Researcher: Which surface of the target, a DUF4406 domain-containing protein, does this nanobody cover? These are the sequences.

Target: MSKTIFISQPMGGLSDEQVLQERTAAISKAKALLGEDVAPLETFFDDFGPAAKPLDYLARSIEFLAKADVAIFAPGWKNARGCRIEHQCAEDYGIPVMEV

Starting nanobody: EVQLVESGGGLVQPGGSLRLSCAASGFVFKRSIMSWVRQAPGKGLEWIGRINSKGTTYYNPSLKSLVTISRDNSKNTLYLQMNSLRAEDTATYYCAKRPLLFSSYDPDEEKLYWGQGTTVTVSS

Backbone model:
């Protein structure tokens, strides 16, 4: 049985390759630290229309956070607005936090 | 590295049609969200529309009747079909790539990747 994990990672200024590499690394670290298989939430957000606001993106992200067994915070998360808010939400609403 | 190369521009008569292409490399095209943007001489950037990984399109309402965006993931190519062209459609047309969108994405931190553009001139 695998743990469902939410990955919170900085994306600003990074290439797709860098984002994917950091995501893969966060998943591997989470698996190692939890000592079991993990199932990352599939959070590819490609259906927002042109009227969507920054809070709409964050709200969608928080909906996924709510489904997680563990929230994983990648290096550099403190420097990303969305990651900081997700971290606060996880702590305040009792989603276990793992900083990798 | 991300590379975007637009082509298919040129001189076209008013009322004419043109299909622009954007050849993409250096990223996973089939998972990307792609956009078309244009800049008329002496003007700012004007967003034309966007297509997501599933082929769903969103258009600038003022241009919706004139343009169709499509993609061919097997050829890593984005297309812009333009019809009933007018002199005001004279512009340099760019394709653009959004960063991958995962949870924690912040659109205020978004940086687009741009091509070099292809020029369309609508004149008799």
């Amino acid at each position: 049985m695998s743990k469902t994990i939410f990955i919170s990672q900085p994306m600003g200024g990074l290439s797709d390759e860098q984002v994917l590499q950091e995501r893969t690394a966060a998943i591997s670290k989470a698996k190692a630290l939890l000592g079991e298989d993990v199932a990352p939430l599939e959070t590819f957000f490609d259906d927002f229309g042109p009227a969507a606001k920054p809070l709409d993106y964050l709200a969608r992200s928080i909906e996924f956070l709510a489904k997680a067994d563990v929230a994983i915070f990648a290096p550099g998360w403190k420097n990303a607005r969305g990651c900081r808010i997700e971290h606060q939400c996880a702590e305040d609403y009792g989603i276990p936090v793992m900083e990798v | 590295e991300v590379q975007l190369v637009e082509s298919g521009g040129g001189l076209v008569q008013p009322g004419g049609s043109l299909r622009l292409s954007c050849a993409a490399s250096g990223f996973v095209f089939k998972r990307s969200i792609m956009s078309w943007v244009r800049q008329a001489p002496g003007k700012g950037l004007e967003w034309i529309g966007r297509i997501n990984s599933k082929g769903t399109t969103y258009y600038n309402p003022s241009l919706k009747s004139l343009v169709t965006i499509s993609r061919d993931n097997s050829k890593n190519t984005l297309y812009l079909q333009m019809n009933s062209l007018r002199a005001e459609d004279t512009a340099t047309y760019y394709c653009a790539k959004r960063p991958l969108l995962f949870s924690s994405y912040d659109p205020d931190e978004e940086k687009l990747y741009w091509g070099q553009g292809t020029t369309v001139t609508v004149s008799s």

Modeller: The site spans several loops, the helices around them and a short stretch of strand. All structures and outcomes here are predictions, with no measured affinities behind them. Numbering runs sequentially along each chain, without an antibody scheme.

Researcher: Is Ser104 to Gly, in the binder's CDR3, likely to make it stickier toward the target?

Modeller: Yes, likely stickier. The starting nanobody has no reliable placement, whereas this design settles with the Gly104 backbone hydrogen-bonded to target Glu86. Glycine may allow a turn or close approach that serine hinders. This becomes the baseline for the next replacement.

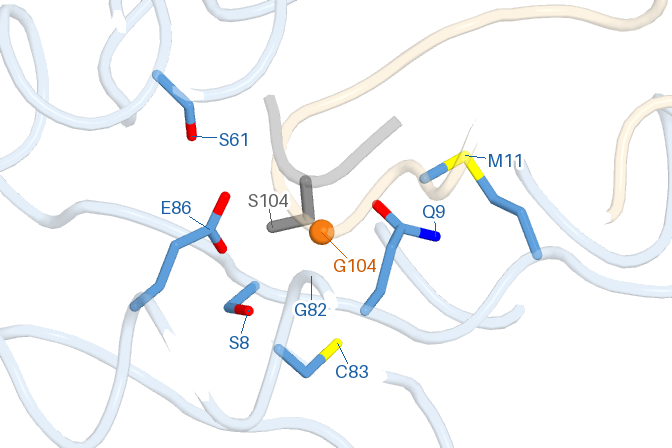
Ser104 to Gly near target Gln9, Gly82 and Glu86, with the old side chain gray, the new orange and target residues blue. These views use one predicted model apiece and draw its polar contacts as dashes; the description keeps to bonds found in a majority of the models.

Researcher: Does Pro99 to Glu, also in CDR3, make it a weaker binder?

Modeller: No, predicted binding is about unchanged. Proline only grazes target Asp16. Glutamate hydrogen-bonds to the target's Gly13 backbone, but binder Leu100 loses its backbone bond to Asp16. The two may cancel, and the baseline keeps proline.

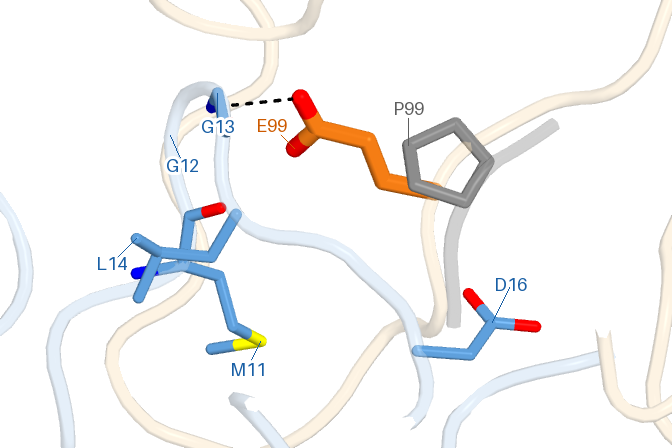
Pro99 to Glu, with target Gly13 and Asp16.

Researcher: Can I order Asn52 to Gln, in CDR2, without worrying about losing binding?

Modeller: Yes, binding is expected to improve. Asparagine rests against target Asp46 and bonds to its backbone; glutamine, one carbon longer, bonds to the Phe48 backbone instead. Binder Arg50 gains packing against target Pro50, while binder Tyr58 loses a hydrogen bond to the target's Asp47 backbone. The longer amide seems to fit this loop better, and Gln52 joins the baseline.

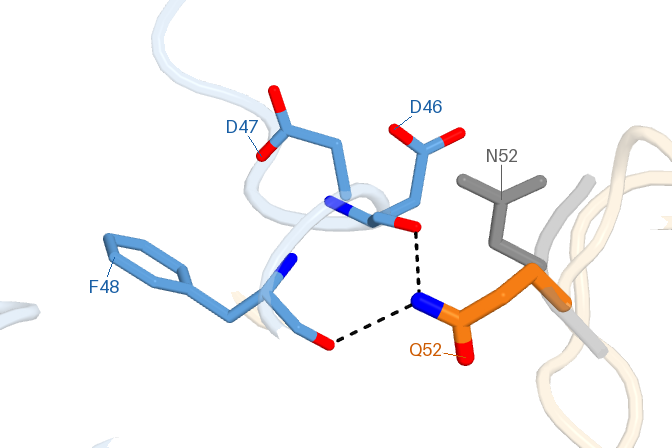
Asn52 to Gln, beside target Asp46, Asp47 and Phe48.

Researcher: Is Asp108 to Tyr, in CDR3, likely to make it stickier?

Modeller: No, likely unchanged. A salt bridge to target Arg81 gives way to packing against the same residue. An aromatic ring can lie along arginine, which may make up for the lost charge pair. Asp108 stays.

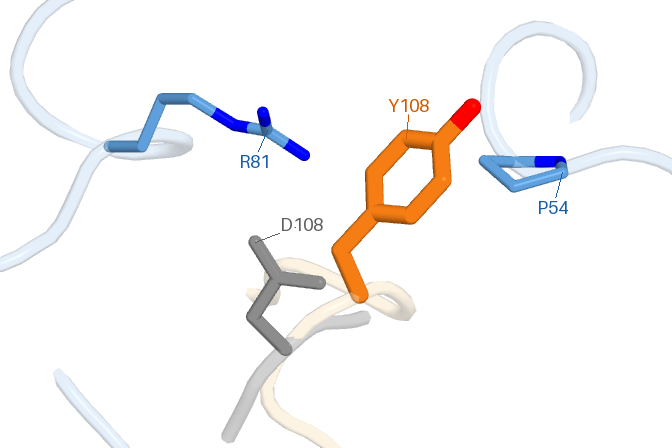
Asp108 to Tyr, with target Pro54 and Arg81.

Researcher: Does Tyr58 to Met, in CDR2, weaken binding?

Modeller: Yes, it is predicted to be far weaker. Tyrosine lies against target Gly49 and Pro50; with methionine, the binder has no dependable placement. A flat ring probably suits that turn better than a flexible chain, so Tyr58 remains.

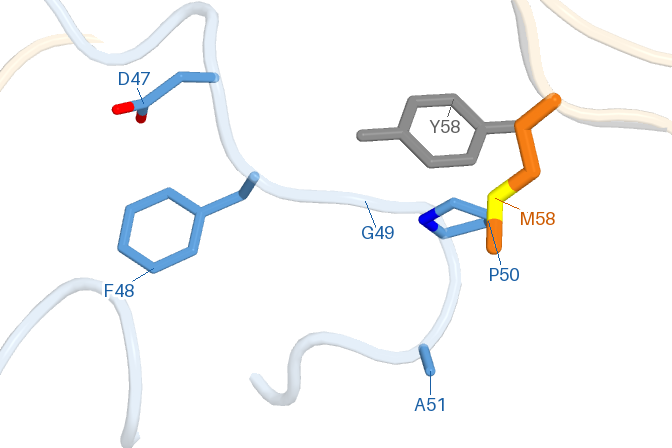
Tyr58 to Met, laid onto the earlier design's pose near target Gly49 and Pro50.

Researcher: Can I order Gln52 to Tyr without losing binding?

Modeller: No, predicted binding drops sharply. Glutamine bonds to the target's Phe48 backbone, whereas the tyrosine design cannot be placed with confidence. The rigid ring may be too bulky where a slender amide fits. The baseline keeps Gln52.

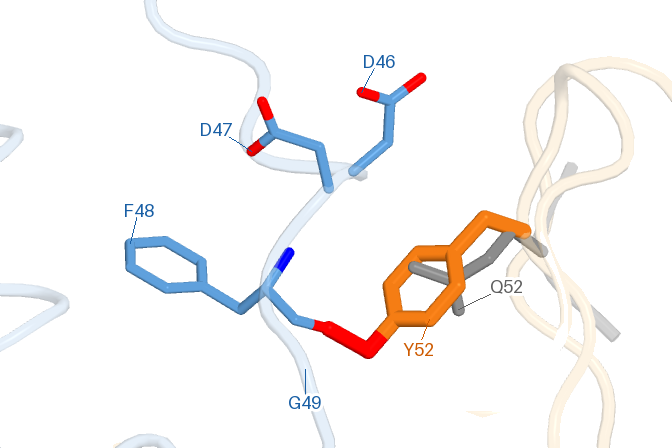
Gln52 to Tyr, beside target Asp46 through Gly49.

Researcher: Is Lys97 to Val, at the start of CDR3, likely to make it stickier?

Modeller: No, it is expected to be much less sticky. Lysine forms a salt bridge with target Asp16, while valine makes no lasting contact. Binder Phe27 and Val28 pick up contacts with Asp16, and binder Ser53 packs against target Asp46, but binder Ser103 leaves target Phe45. The gains apparently cannot replace the charge pair, and Lys97 stays.

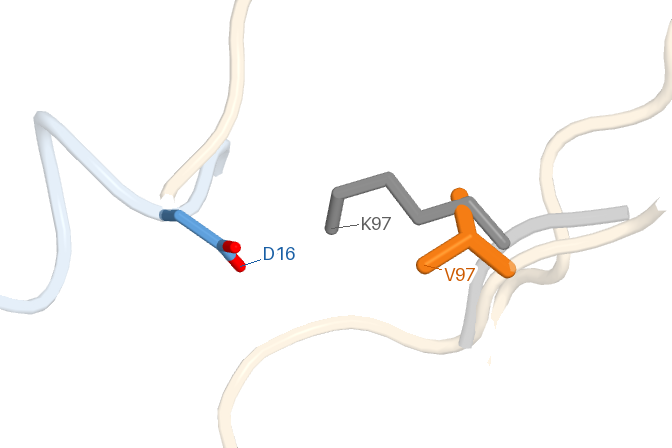
Lys97 to Val, with target Asp16.

Researcher: Does Arg98 to Val, next along, make it a weaker binder?

Modeller: Yes, far weaker in the prediction. Arginine hydrogen-bonds to target Tyr57, and with valine the binding arrangement becomes uncertain. Valine's side chain has neither the reach nor a hydrogen-bond donor, which may explain the drop. Arg98 is retained.

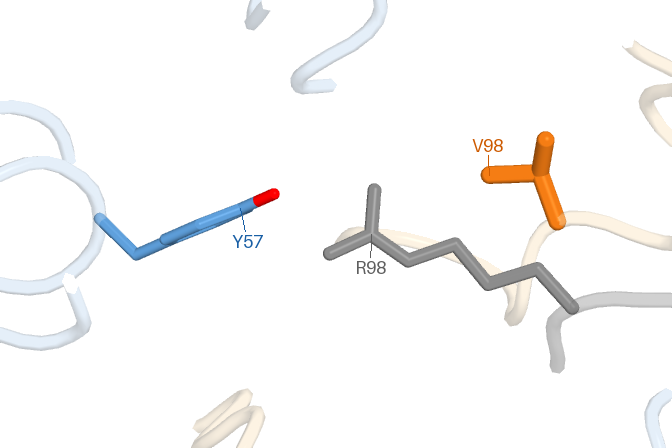
Arg98 to Val, with target Tyr57.

Researcher: Can I order Pro99 to Leu without worrying about binding?

Modeller: No, computed binding falls steeply. Where proline brushes target Asp16, leucine packs against target Met11 and Ser15. Those added contacts don't explain the loss, and removing proline alone cannot, since glutamate is tolerated. Pro99 stays.

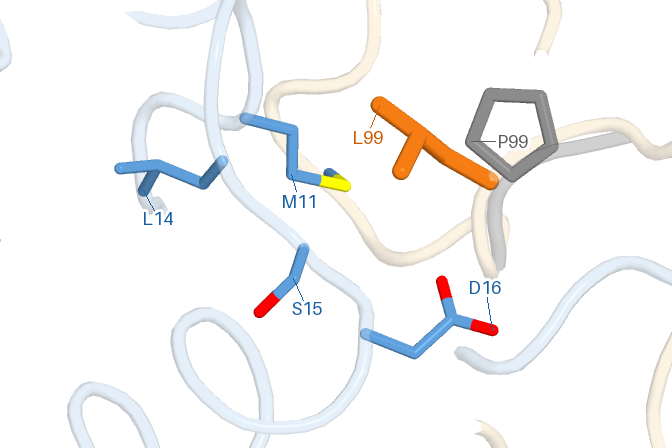
Pro99 to Leu, near target Met11, Ser15 and Asp16.

Researcher: Is Phe102 to Tyr, in CDR3, likely to make it stickier?

Modeller: No, likely less sticky. Both rings sit among target Met11, Val19, Leu20, Arg23 and Phe44, though binder Asp106 loses its packing against target Arg81. The pocket is mostly nonpolar, so burying a hydroxyl there may be costly. The baseline keeps Phe102.

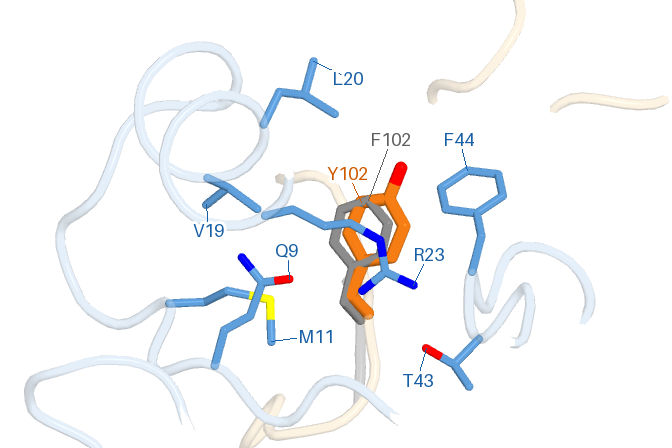
Phe102 to Tyr, among target Met11, Val19, Leu20, Arg23 and Phe44.

Researcher: Does Leu100 to Tyr, in the same loop, weaken binding?

Modeller: Yes, modelled binding is weaker. Either residue packs against target Asp16, Leu20 and Phe44 and bonds to Asp16 through its backbone. The contacts give no clear cause, though leucine's smaller shape may fit better. Leu100 remains.

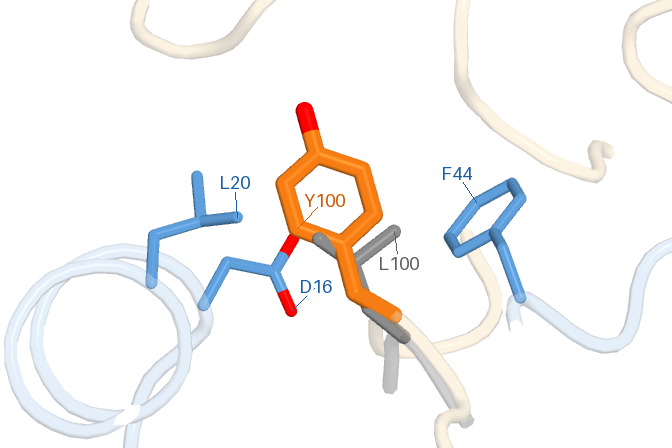
Leu100 to Tyr, with target Asp16, Leu20 and Phe44.

Researcher: Can I order Arg31 to Asn, in CDR1, without losing binding?

Modeller: No, binding is expected to drop. Both side chains touch target Phe44, so the reason is unclear. Arginine's long chain and flat cationic tip may suit that aromatic ring better than a short amide. Arg31 stays.

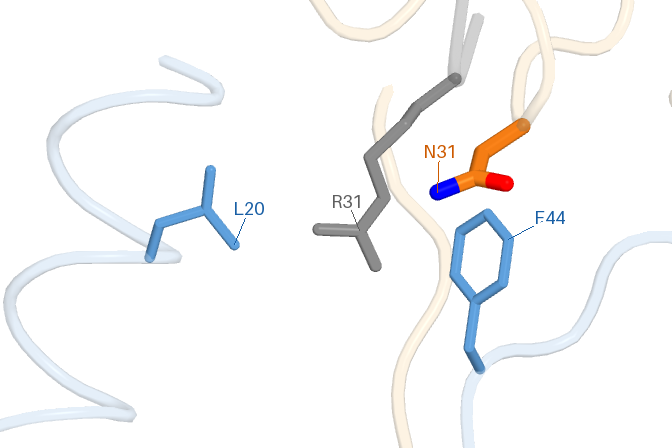
Arg31 to Asn, near target Leu20 and Phe44.

Researcher: Is Arg50 to Tyr, in CDR2, likely to make it stickier?

Modeller: No, it is predicted to be far less sticky. Tyrosine keeps arginine's bonds to the target's Phe48 and Gly49 backbone and its contact with Pro50, and adds packing against Gly49. But binder Gln52 trades its Phe48 bond for packing against target Asp46 and Asp47, while binder Tyr58 and Ser103 lose target Gly49 and Phe45, respectively. The ring seems to displace its neighbours. Arg50 is retained.

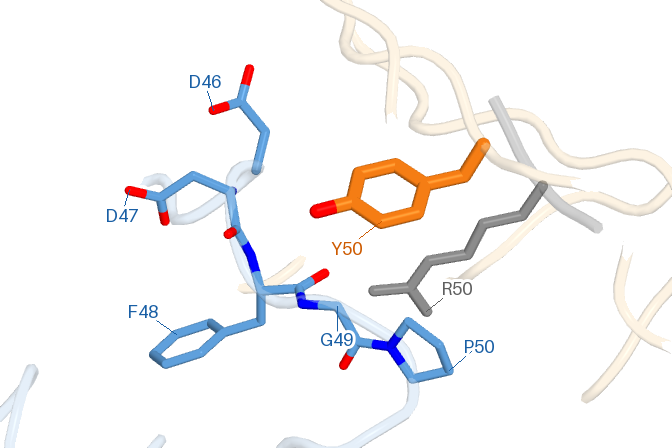
Arg50 to Tyr, beside target Asp46 through Pro50.

Researcher: Does Ser103 to Thr, in CDR3, make it a weaker binder?

Modeller: Yes, much weaker as modelled. Serine nestles against target Phe6, Thr43 and Phe45, hydrogen-bonds to Thr43 and the Ile7 backbone, and pairs backbone to backbone with Gln9 and Thr43. Threonine keeps Phe6, Ile7 and Phe45 and reaches target Ser61 and Phe64, but loses the Gln9 and Thr43 bonds. Binder Asp108 also gains target Pro54, while binder Asp106 stops packing against target Arg81. The extra methyl probably pries apart a tight hydrogen-bond network, so Ser103 stays.

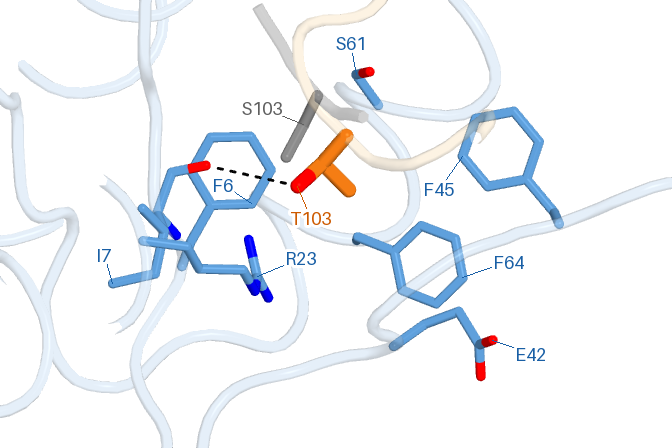
Ser103 to Thr, among target Phe6, Ile7, Phe45, Ser61 and Phe64.

Researcher: Can I order Pro99 to Tyr without worrying about binding?

Modeller: Yes, predicted binding holds steady. Like proline, tyrosine only skims target Asp16, now with Leu14 and Ser15 too. Binder Arg98 gains a bond to the target's Phe45 backbone, and binder Tyr113 engages Asp16, but binder Trp47 and Ser103 lose target Pro50 and Phe45, respectively. These shifts seem to balance, and the baseline keeps proline.

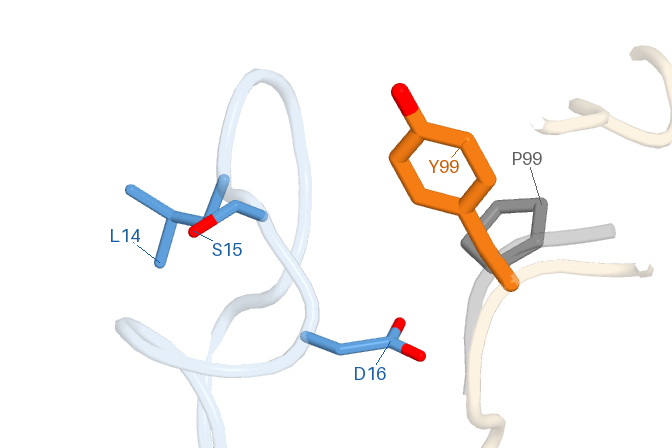
Pro99 to Tyr, near target Leu14, Ser15 and Asp16.

Researcher: Is Leu100 to Arg likely to make it stickier?

Modeller: No, it is expected to be far less sticky, and no convincing complex emerges. Although target Asp16 is close, leucine also covers target Leu20 and Phe44, a greasy patch that probably accommodates a charge poorly. Leu100 stays.

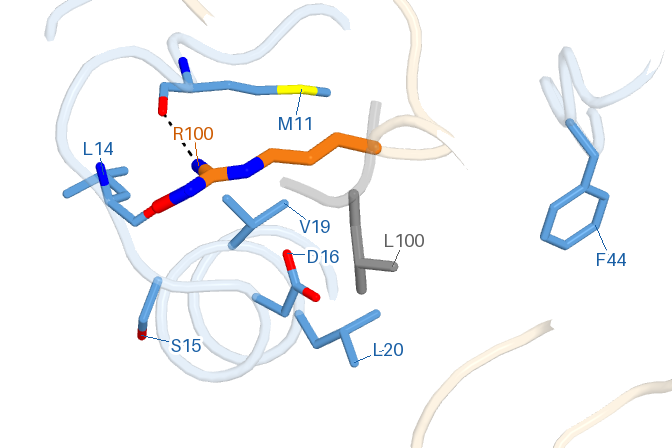
Leu100 to Arg, with target Asp16, Val19, Leu20 and Phe44.

Researcher: Does Pro107 to Leu, in CDR3, weaken binding?

Modeller: Yes, computed binding is far weaker. Proline sits against target Pro54, which leucine hardly reaches, and binder Ser103 loses its backbone pairing with target Gln9. Proline's rigidity may hold the loop in shape for contacts several residues away. Pro107 remains.

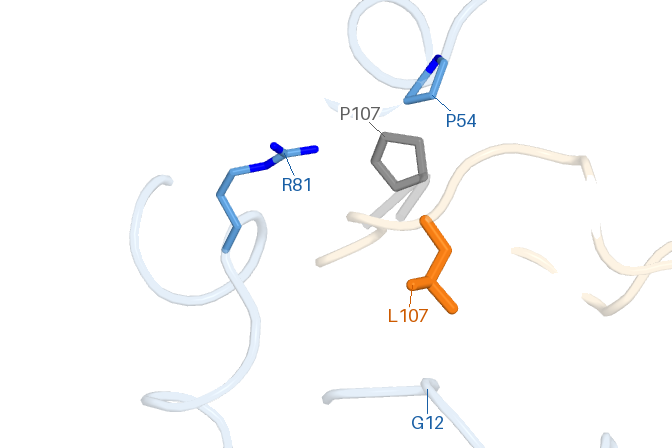
Pro107 to Leu, near target Gly12, Pro54 and Arg81.

Researcher: Can I order Arg31 to Tyr without losing binding?

Modeller: No, predicted binding drops a long way. Tyrosine still touches target Phe44, so the contacts don't explain it. Since asparagine also falls short, arginine's charge or flexible reach may matter. The baseline keeps Arg31.

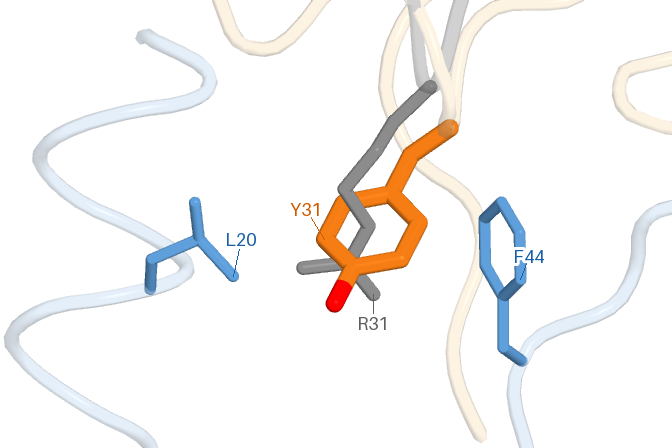
Arg31 to Tyr, near target Leu20 and Phe44.

Researcher: Is Glu109 to Asp, in CDR3, likely to make it stickier?

Modeller: Yes, it is predicted to be far stickier. Both acids touch target Gly12, and the gains lie elsewhere. Binder Tyr105 now packs against target Pro54 and pairs backbone to backbone with target Gly82, while binder Asp106 meets target Ala80. The shorter side chain may let the loop seat more closely with its charge unchanged. Asp109 is carried forward.

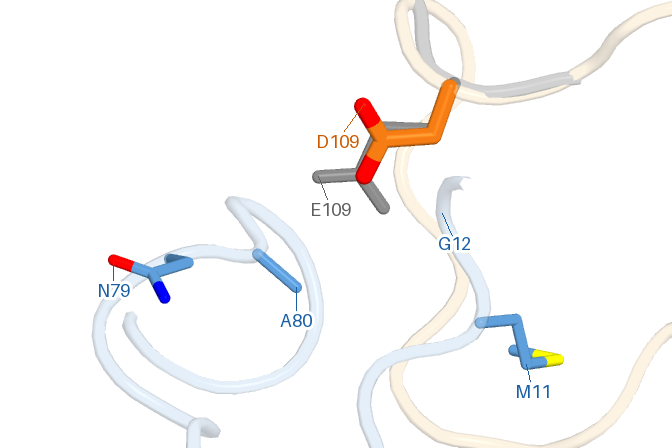
Glu109 to Asp, with target Met11, Gly12, Asn79 and Ala80.

Researcher: Which design is best overall?

Modeller: The one combining Ser104 to Gly, Asn52 to Gln and Glu109 to Asp. It is predicted to bind far better than the start, with a confidently modelled interface.

Its sequence: EVQLVESGGGLVQPGGSLRLSCAASGFVFKRSIMSWVRQAPGKGLEWIGRIQSKGTTYYNPSLKSLVTISRDNSKNTLYLQMNSLRAEDTATYYCAKRPLLFSGYDPDDEKLYWGQGTTVTVSS

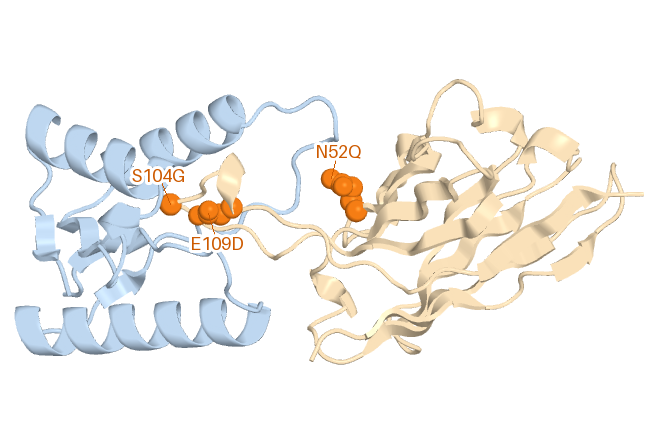
The whole final complex, with the target pale blue, the binder pale orange and side chains that differ from the start as orange spheres.

Researcher: What does this target want from a binder?

Modeller: The predictions favor a closely fitted CDR3. Binder Lys97 and Arg98 supply long, basic side chains for target Asp16 and Tyr57. Binder Leu100 and Phe102 offer nonpolar surfaces to the patch around target Leu20 and Phe44. Small Ser103 and Gly104, rigid Pro107 and short, acidic Asp109 appear to let the binder's backbone make its own hydrogen bonds. Outside CDR3, the predictions favor binder Arg31 against target Phe44, and the hydrogen-bond donors Arg50 and Gln52 with aromatic Tyr58 along the target's Phe48 to Pro50 loop.

Binder position 108 tolerates tyrosine, and 99 tolerates glutamate or tyrosine but not leucine. The predictions disfavor tyrosine at binder positions 31, 50 and 52, added polarity at 100 and 102, extra bulk at 103 and valine at 97 or 98. The replacements they reward are small adjustments in side-chain length, each accompanied by a new hydrogen bond involving a backbone.